The target is CTP:molybdopterin cytidylyltransferase from Euzebya.

Target sequence: MSAPGIRDVAGVVLAAGAGRRMGGPKALVELGGTPLVVMATRALVEGGCAPVGVVTGSAGDRVAGVLVNDAVGRGATIVPNDRWEEGQATSVAVGLSWAAGRGVGGVLLHLVDLPGVGPAAVARLLRAREEAHPGVQAWVATYGGHPRNPVLLAADAFEDVMAGLAGDRGARGWLDTHPEVVQHVACDDVAVPDDLDTPDDLDTWTRSTHEEIRR
Starting binder sequence: MSEEELERRKRRKQVKDAFKAYAKSLIENAEKLKEALKKHGLSEEELREIPERQVDDFKGMLDYGIPGDDEPEYKREMLKKFAEIFGVELED

The predicted pose of the binder on its target:
Amino acid sequence: MSAPGIRDVAGVVLAAGAGRRMGGPKALVELGGTPLVVMATRALVEGGCAPVGVVTGSAGDRVAGVLVNDAVGRGATIVPNDRWEEGQATSVAVGLSWAAGRGVGGVLLHLVDLPGVGPAAVARLLRAREEAHPGVQAWVATYGGHPRNPVLLAADAFEDVMAGLAGDRGARGWLDTHPEVVQHVACDDVAVPDDLDTPDDLDTWTRSTHEEIRR
Amino acid sequence: MSEEELERRKRRKQVKDAFKAYAKSLIENAEKLKEALKKHGLSEEELREIPERQVDDFKGMLDYGIPGDDEPEYKREMLKKFAEIFGVELED
């Protein structure tokens, strides 16, 4: 029997949004027959995060349902956020609150609209944290040199990140103002960073996934 | 009092206020969450373990956001409310 500890990194899937450009919650959109929230949760679990929580909001009961019906997803904690309409910052605050309560050494924040970011990218971020110089408090995945998602935050940054959360920027505001503690982690060879935000994006992903599914 | 100390106090209060708001939100939504978790082919063991995990996680969040012996009656009352909705007995 072991509780999470400072060597563990919790995984958090931000899954609360309404998906207005998709016409419904992106968490429930399926790619290849699998809901995006399940894909993101599996990526965190299989990449080495423990424990894993999923922040829900829009259609939260349906999101909980698809997670408990998945063999990996049913091990995740459902972390509801009824203030999701106020912006992503409230979902990040909720996720950080949950992770902090588990006593972990860090939290990896993942999104449902990054279906090309799987376990290999998660594992790379975790290894970068394990190997990091003292003083690094955040690890940000980059693609073509551009910092994007997912993001890993060290536990000693949680309080400052939570205090600075605002609007739609989530943790990005803190990251932008603390570049000296941020390490970039190149993920070009293990992930495809494209977002899935619209029905056209879904069509593109469906065609690309079909062409590359052999991997 | 230094500006650094004032900023630190402001940050701690902001975090504490956020945790209290979240705890209230969880209680307000707990019946809906419980119903969502009860479905879908779960074993009897999972139907017991999942509520216990939710309550344990809730306690951890309260203890982090309101550390030590700060506001002990508030923490006890909130935990009791949440646990009762999930049908989980509290020991201590």

Structures and outcomes here are computed, not measured: they express how good an interface is predicted to look, and no experiment stands behind them.

Tagged F19L + Y64I, the binder is now predicted to bind the target far less readily, so the starting design stays the best. Both edits replace an aromatic ring with a smaller aliphatic side chain. In the start, F19 on the binder's first helix lies against S97 and M162 of the target, and Y64 on the second helix rests on A100. The mutant has no pose that can be trusted, so its new contacts can't be read. Losing two rings from the interface probably costs contact area, but the edits come together and neither can be blamed alone.

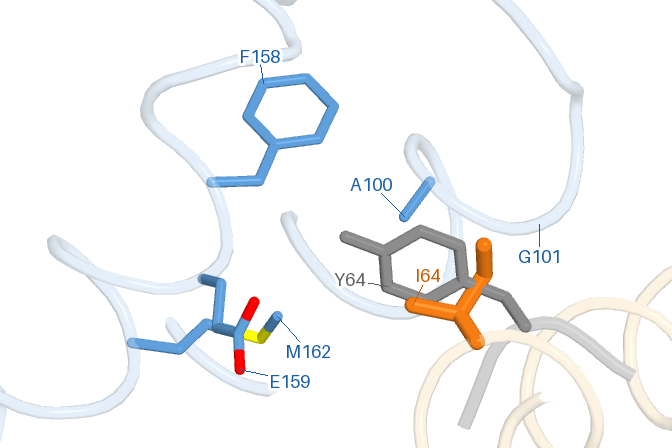
Close-up of Y64I near target residues A100, G101, F158, E159 and M162, with the old side chain in gray, the new one in orange and the target in blue. Dashes in these pictures mark polar contacts in a single prediction; the description keeps to bonds found in a majority of the models.

The N29H substitution reduces predicted affinity for the target, and the edit is dropped. N29 sits on the binder's first helix and hydrogen-bonds to the target's D82. H29 keeps that hydrogen bond and also lies against D82, while the binder's Y22 gains contact with S97. On paper nothing is lost, so the contacts don't explain the result. The case is a useful reminder that a longer contact list is not always a better interface.

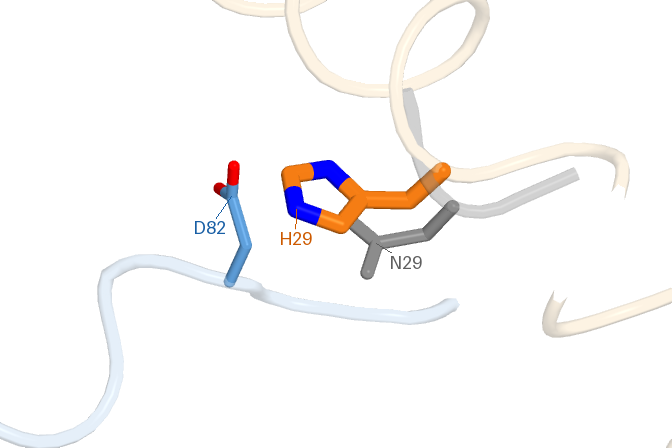
Close-up of N29H beside target residue D82.

Where L33P is made, the binder's computed affinity slips, and L33 stays. This leucine is on the first helix, where its greasy side chain covers I78 and P80 of the target. The mutant's placement is too uncertain to say what P33 touches. The likely reason is the backbone: proline fits poorly inside a helix, and a disturbed helix would carry its neighbors out of place too.

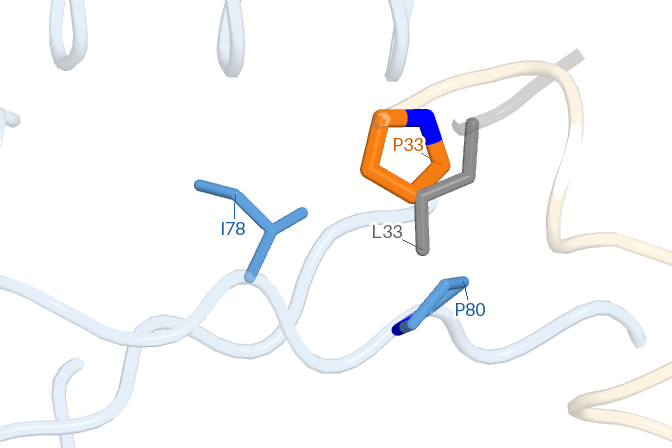
Close-up of L33P beside target residues I78 and P80.

If G60T is introduced into the binder, binding to the target is predicted to weaken greatly, so G60 is kept. The glycine is on the second helix, just grazing the target's G101. With no side chain of its own, it lets the two surfaces come close. The mutant yields no reliable pose. Threonine adds bulk at a close approach, and the simplest inference is that there is little room for it.

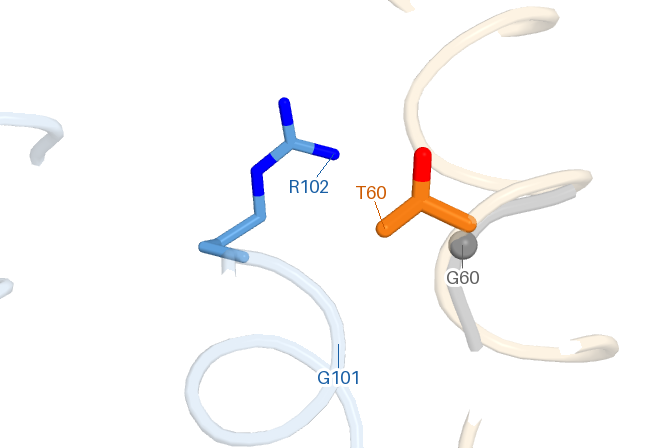
Close-up of G60T beside target residues G101 and R102.

Should L6E be adopted, the target is expected to be held more tightly, and E6 is carried forward into the best design so far. Position 6 is near the start of the first helix and has no steady contact with the target, either as leucine or as glutamate. The contacts therefore don't account for the gain. A charged side chain may simply suit a position away from the interface better than a greasy one.

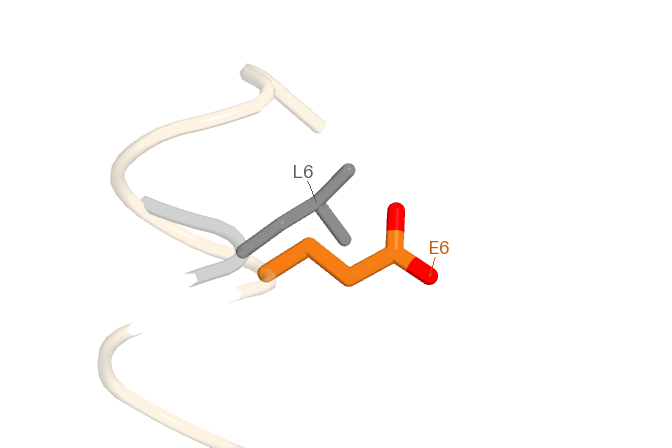
Close-up of L6E, with no target residue close enough to be drawn.

Against the target, the K32E mutant is predicted to perform worse than the best design so far, and K32 remains. On the first helix, K32 lies along the target's D61, a positive side chain next to a negative one. E32 puts a second negative charge close to D61. Repulsion where there was attraction is a likely reason for the drop.

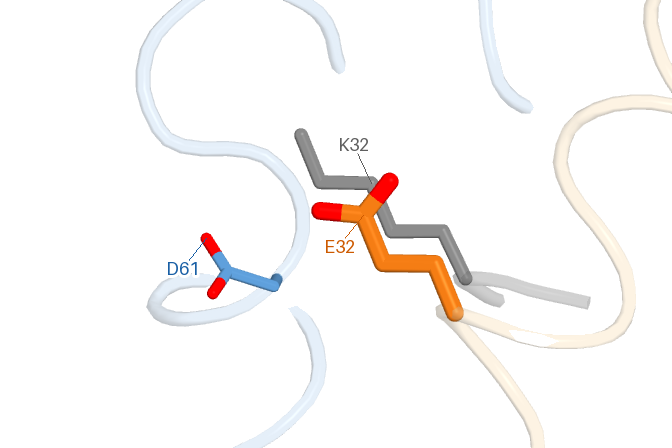
Close-up of K32E beside target residue D61.

Tagged L33Q, the binder is now predicted to bind the target less readily, and the edit is not kept. L33 covers both I78 and P80; Q33 still reaches P80 but no longer I78. Elsewhere the binder's V15 gains E159 and Y22 gains S97, while R53 and Q54 lose their hydrogen bonds to the target backbone at R74 and I78. A polar side chain is probably a poor partner for this greasy patch, and the lost hydrogen bonds may add to the cost.

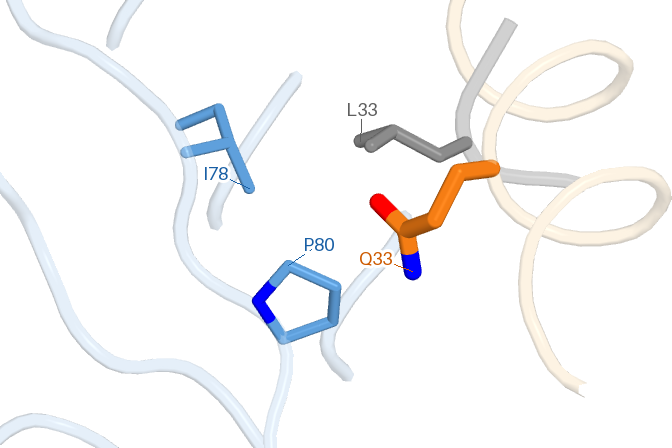
Close-up of L33Q beside target residues I78 and P80.

The D56G substitution reduces predicted affinity for the target, so D56 is retained. D56, on the second helix, forms a salt bridge with the target's R102. G56 has no side chain to offer and makes no steady contact there; the binder's Y64 also loses its contact with M162. Leaving R102 without this negative partner is a plausible cause of the loss.

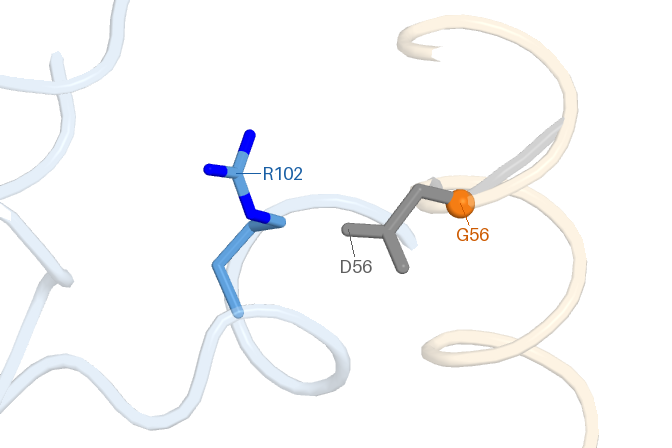
Close-up of D56G beside target residue R102.

Where L33I is made, this binder's affinity is predicted to slip, and leucine stays at position 33. Isoleucine is just as greasy and about the same size, yet I33 touches only P80, where L33 also covers I78. New contacts elsewhere, a salt bridge from the binder's R12 to E159 and Y22 against S97, don't make up for it. Since the two side chains differ mainly in where they branch, shape seems to matter here as well as greasiness.

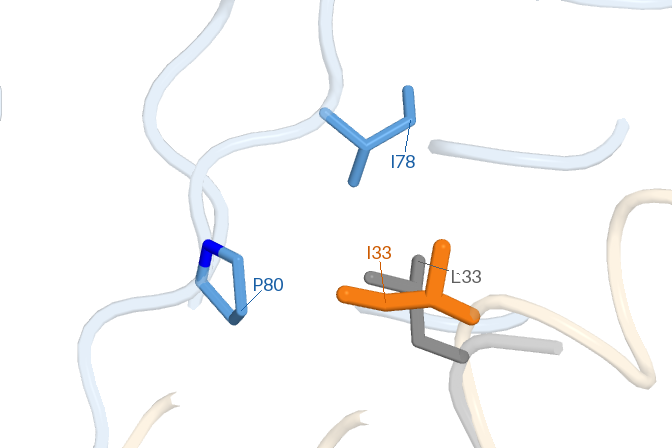
Close-up of L33I beside target residues I78 and P80.

If D57L is introduced into the binder, binding to the target is expected to weaken greatly, and D57 is kept. This aspartate on the second helix does several jobs at once: it hydrogen-bonds to T77 and W98, forms a salt bridge with R102, and lies against W98 and R102. The mutant has no dependable pose. Leucine can neither carry the charge nor form those side-chain hydrogen bonds, which is probably enough to undo this part of the interface.

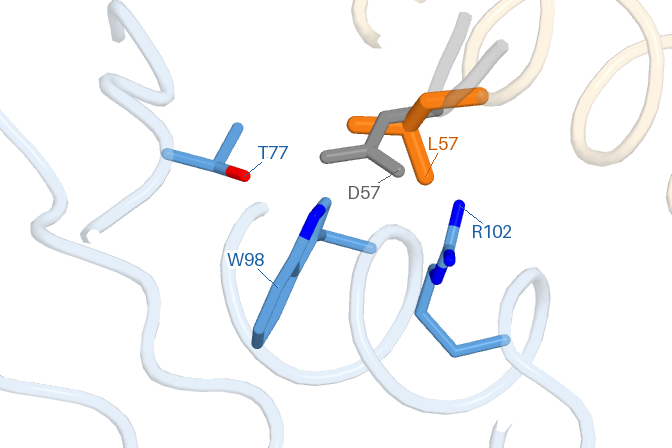
Close-up of D57L, laid onto the earlier design's pose, near target residues T77, W98 and R102.

Should G60V be adopted, the target is predicted to be held much more weakly, and the glycine stays. Here again the edit adds a side chain where the second helix just grazes G101, and again the prediction settles on no clear pose. Valine is greasy where threonine is partly polar, yet the two fare alike. That points to added bulk, rather than polarity, as the likely problem at position 60.

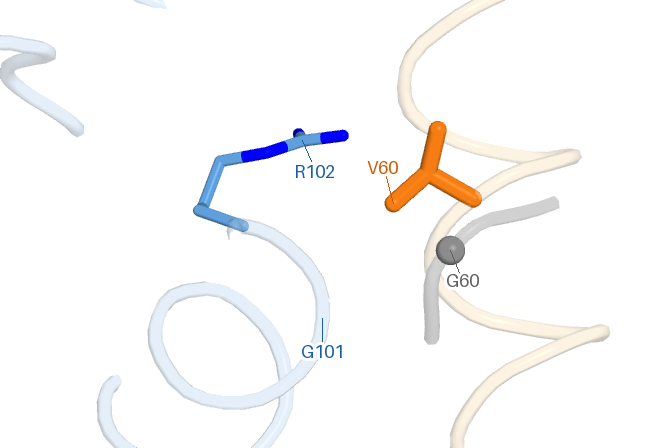
Close-up of G60V beside target residues G101 and R102.

Against the target, the M61W mutant is predicted to perform far worse than the best design so far, so M61 remains. M61 is on the second helix, next to G60, and its slim, flexible side chain rests on S97 and W98 of the target. Tryptophan is greasy too, but much larger and more rigid. No trustworthy pose comes out, and the added size is the likeliest reason.

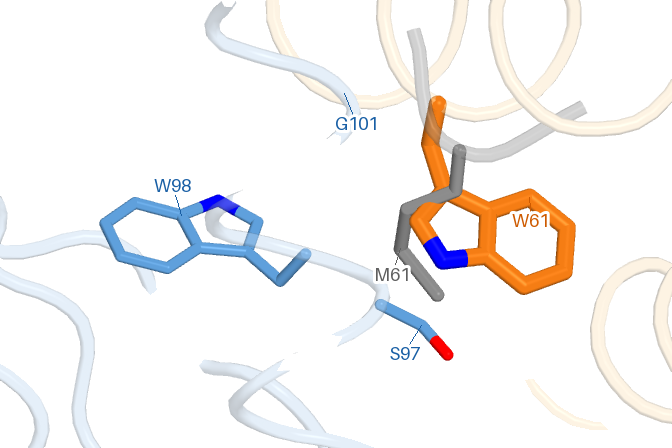
Close-up of M61W beside target residues S97, W98 and G101.

Tagged R11K, the binder is now predicted to bind the target about as before, and the best design so far keeps its arginine. R11, on the first helix, forms a salt bridge with D160 and lies against A163. K11 does both, and also rests along D160; the binder's R12 picks up a salt bridge with E159. Both side chains are long and positively charged, which probably explains why the swap makes so little difference.

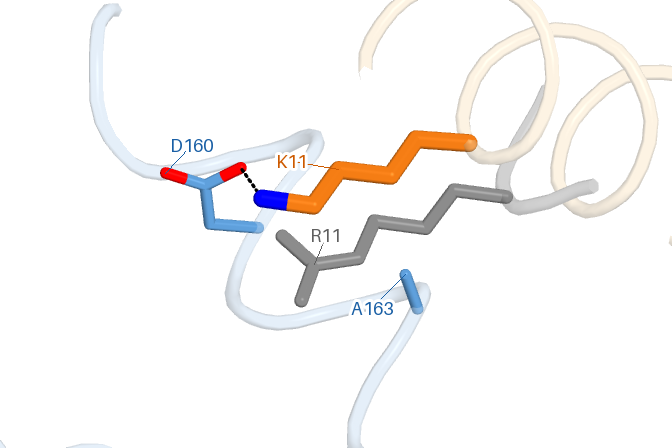
Close-up of R11K beside target residues D160 and A163.

The V15L + L37F substitution enhances predicted affinity for the target, and both edits are carried forward. Both positions are on the first helix. V15 only skims E159 and A163, while L15 settles against A163. L37 only skims V68 and I78, while F37 lies firmly against both. The binder's L33 gives up P80 in the exchange. Larger greasy side chains seem to fill space that the smaller ones left open, though the pair is tried together and the gain can't be divided between them.

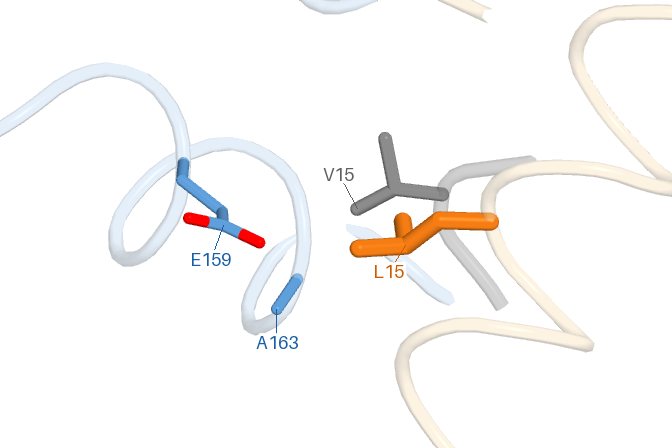
Close-up of V15L beside target residues E159 and A163.

Where L42F + Q54P is made, this binder's computed affinity slips a long way, and neither edit is kept. L42, in the loop between the helices, rests on the target's V68. Q54, on the second helix, hydrogen-bonds to the target backbone at I78. The mutant's pose is too uncertain to read. Proline can't make Q54's side-chain hydrogen bond and tends to disrupt a helix, so it is a natural suspect, but no variant separates it from L42F.

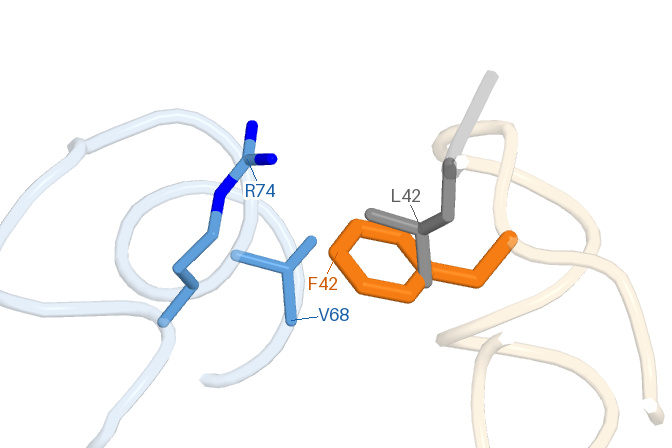
Close-up of L42F beside target residues V68 and R74.

If G65F is introduced into the binder, binding to the target is predicted to improve greatly, and F65 joins the best design so far. G65 is at the end of the second helix and has no steady contact with the target. F65 lies against S97 and M162. The binder's I50 also gains V68, H40 loses V68, and E28 no longer sits near the like-charged D82. A large aromatic side chain covering a greasy residue such as M162 is the likely main source of the gain.

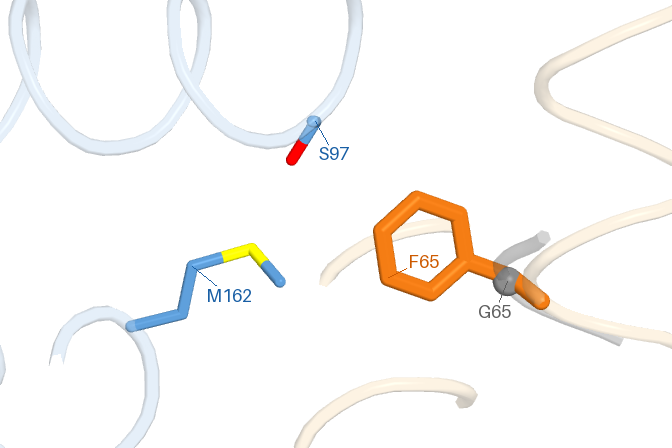
Close-up of G65F beside target residues S97 and M162.

Should L15V + N29G be adopted, the target is expected to be held more weakly, so L15 and N29 both stay. L15 lies against E159 and M162; V15 keeps M162 and finds A163. N29 only skims D82, and G29 does little more, skimming P80 and D82. The clearer losses are elsewhere on the binder: S25's hydrogen bond to D82, I50's contact with V68, and R53's hydrogen bond to the backbone of R74. L33 regains P80, and K39 forms a salt bridge with D61. Glycine loosens helices, which may contribute, but the two edits can't be told apart.

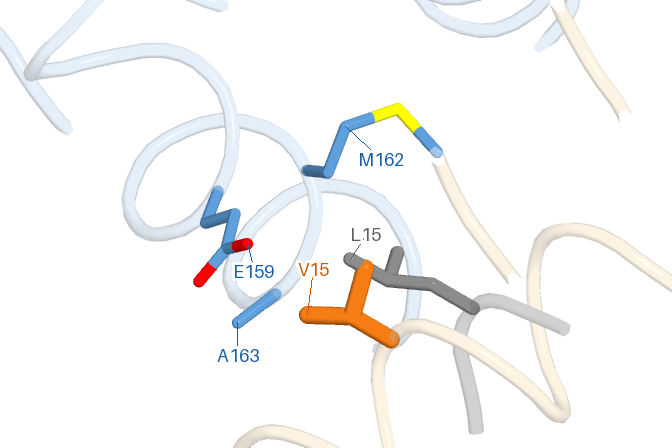
Close-up of L15V beside target residues E159, M162 and A163.

Against the target, the R11K + H40N mutant is predicted to perform on par with the best design so far, and neither edit is carried forward. K11 again keeps the salt bridge with D160 and the contact with A163. H40, in the loop, has no steady contact, whereas N40 touches G65, V68 and N69 of the target and hydrogen-bonds to N69. Those extra contacts bring no predicted gain, and the contacts themselves don't say why.

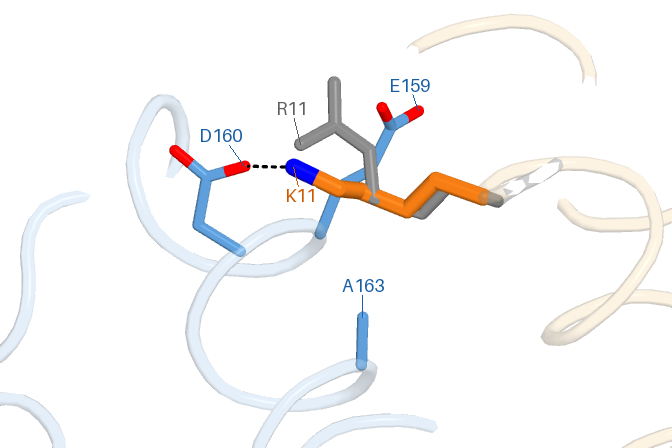
Close-up of R11K beside target residues E159, D160 and A163.

The overall best is therefore the design carrying L6E, V15L, L37F and G65F, predicted to be far better than the start.

Final binder sequence: MSEEEEERRKRRKQLKDAFKAYAKSLIENAEKLKEAFKKHGLSEEELREIPERQVDDFKGMLDYFIPGDDEPEYKREMLKKFAEIFGVELED

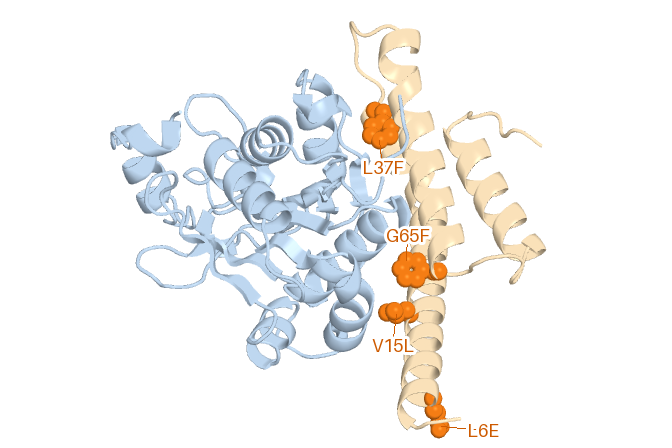
The whole final complex, with the target in pale blue, the binder in pale orange and the side chains that differ from the start as orange spheres.

What this target wants, as far as the predictions go, is a two-helix binder with greasy side chains in the middle and well-placed charges around them. On the first helix, the predictions favor leucine at 33, against I78: proline, glutamine and isoleucine all do worse there. They also favor the pair L15 and F37, though their shares are unknown. A long positive side chain suits position 11, facing D160, and arginine and lysine serve equally well. Position 32 should not be negative, because D61 is close by. N29 is best left alone, although the evidence on glycine there is mixed with another edit.

On the second helix, D56 and D57 both answer R102, and D57 also holds T77 and W98, so both should stay acidic. G60 should stay small, as both larger side chains tried there fail badly. M61 fits against S97 and W98 where tryptophan does not. F65 adds cover over S97 and M162, and is the clearest single gain at the interface. Changes at F19, Y64, L42 and Q54 were tried only in pairs that fared far worse, so caution is favored there without saying which residue matters most.

The general advice is to fill gaps with greasy side chains where there is room, match charge with opposite charge, and avoid bulk where the helix already runs close to the target. Proline within the helices is also a poor bet, though one of its two trials came with another edit.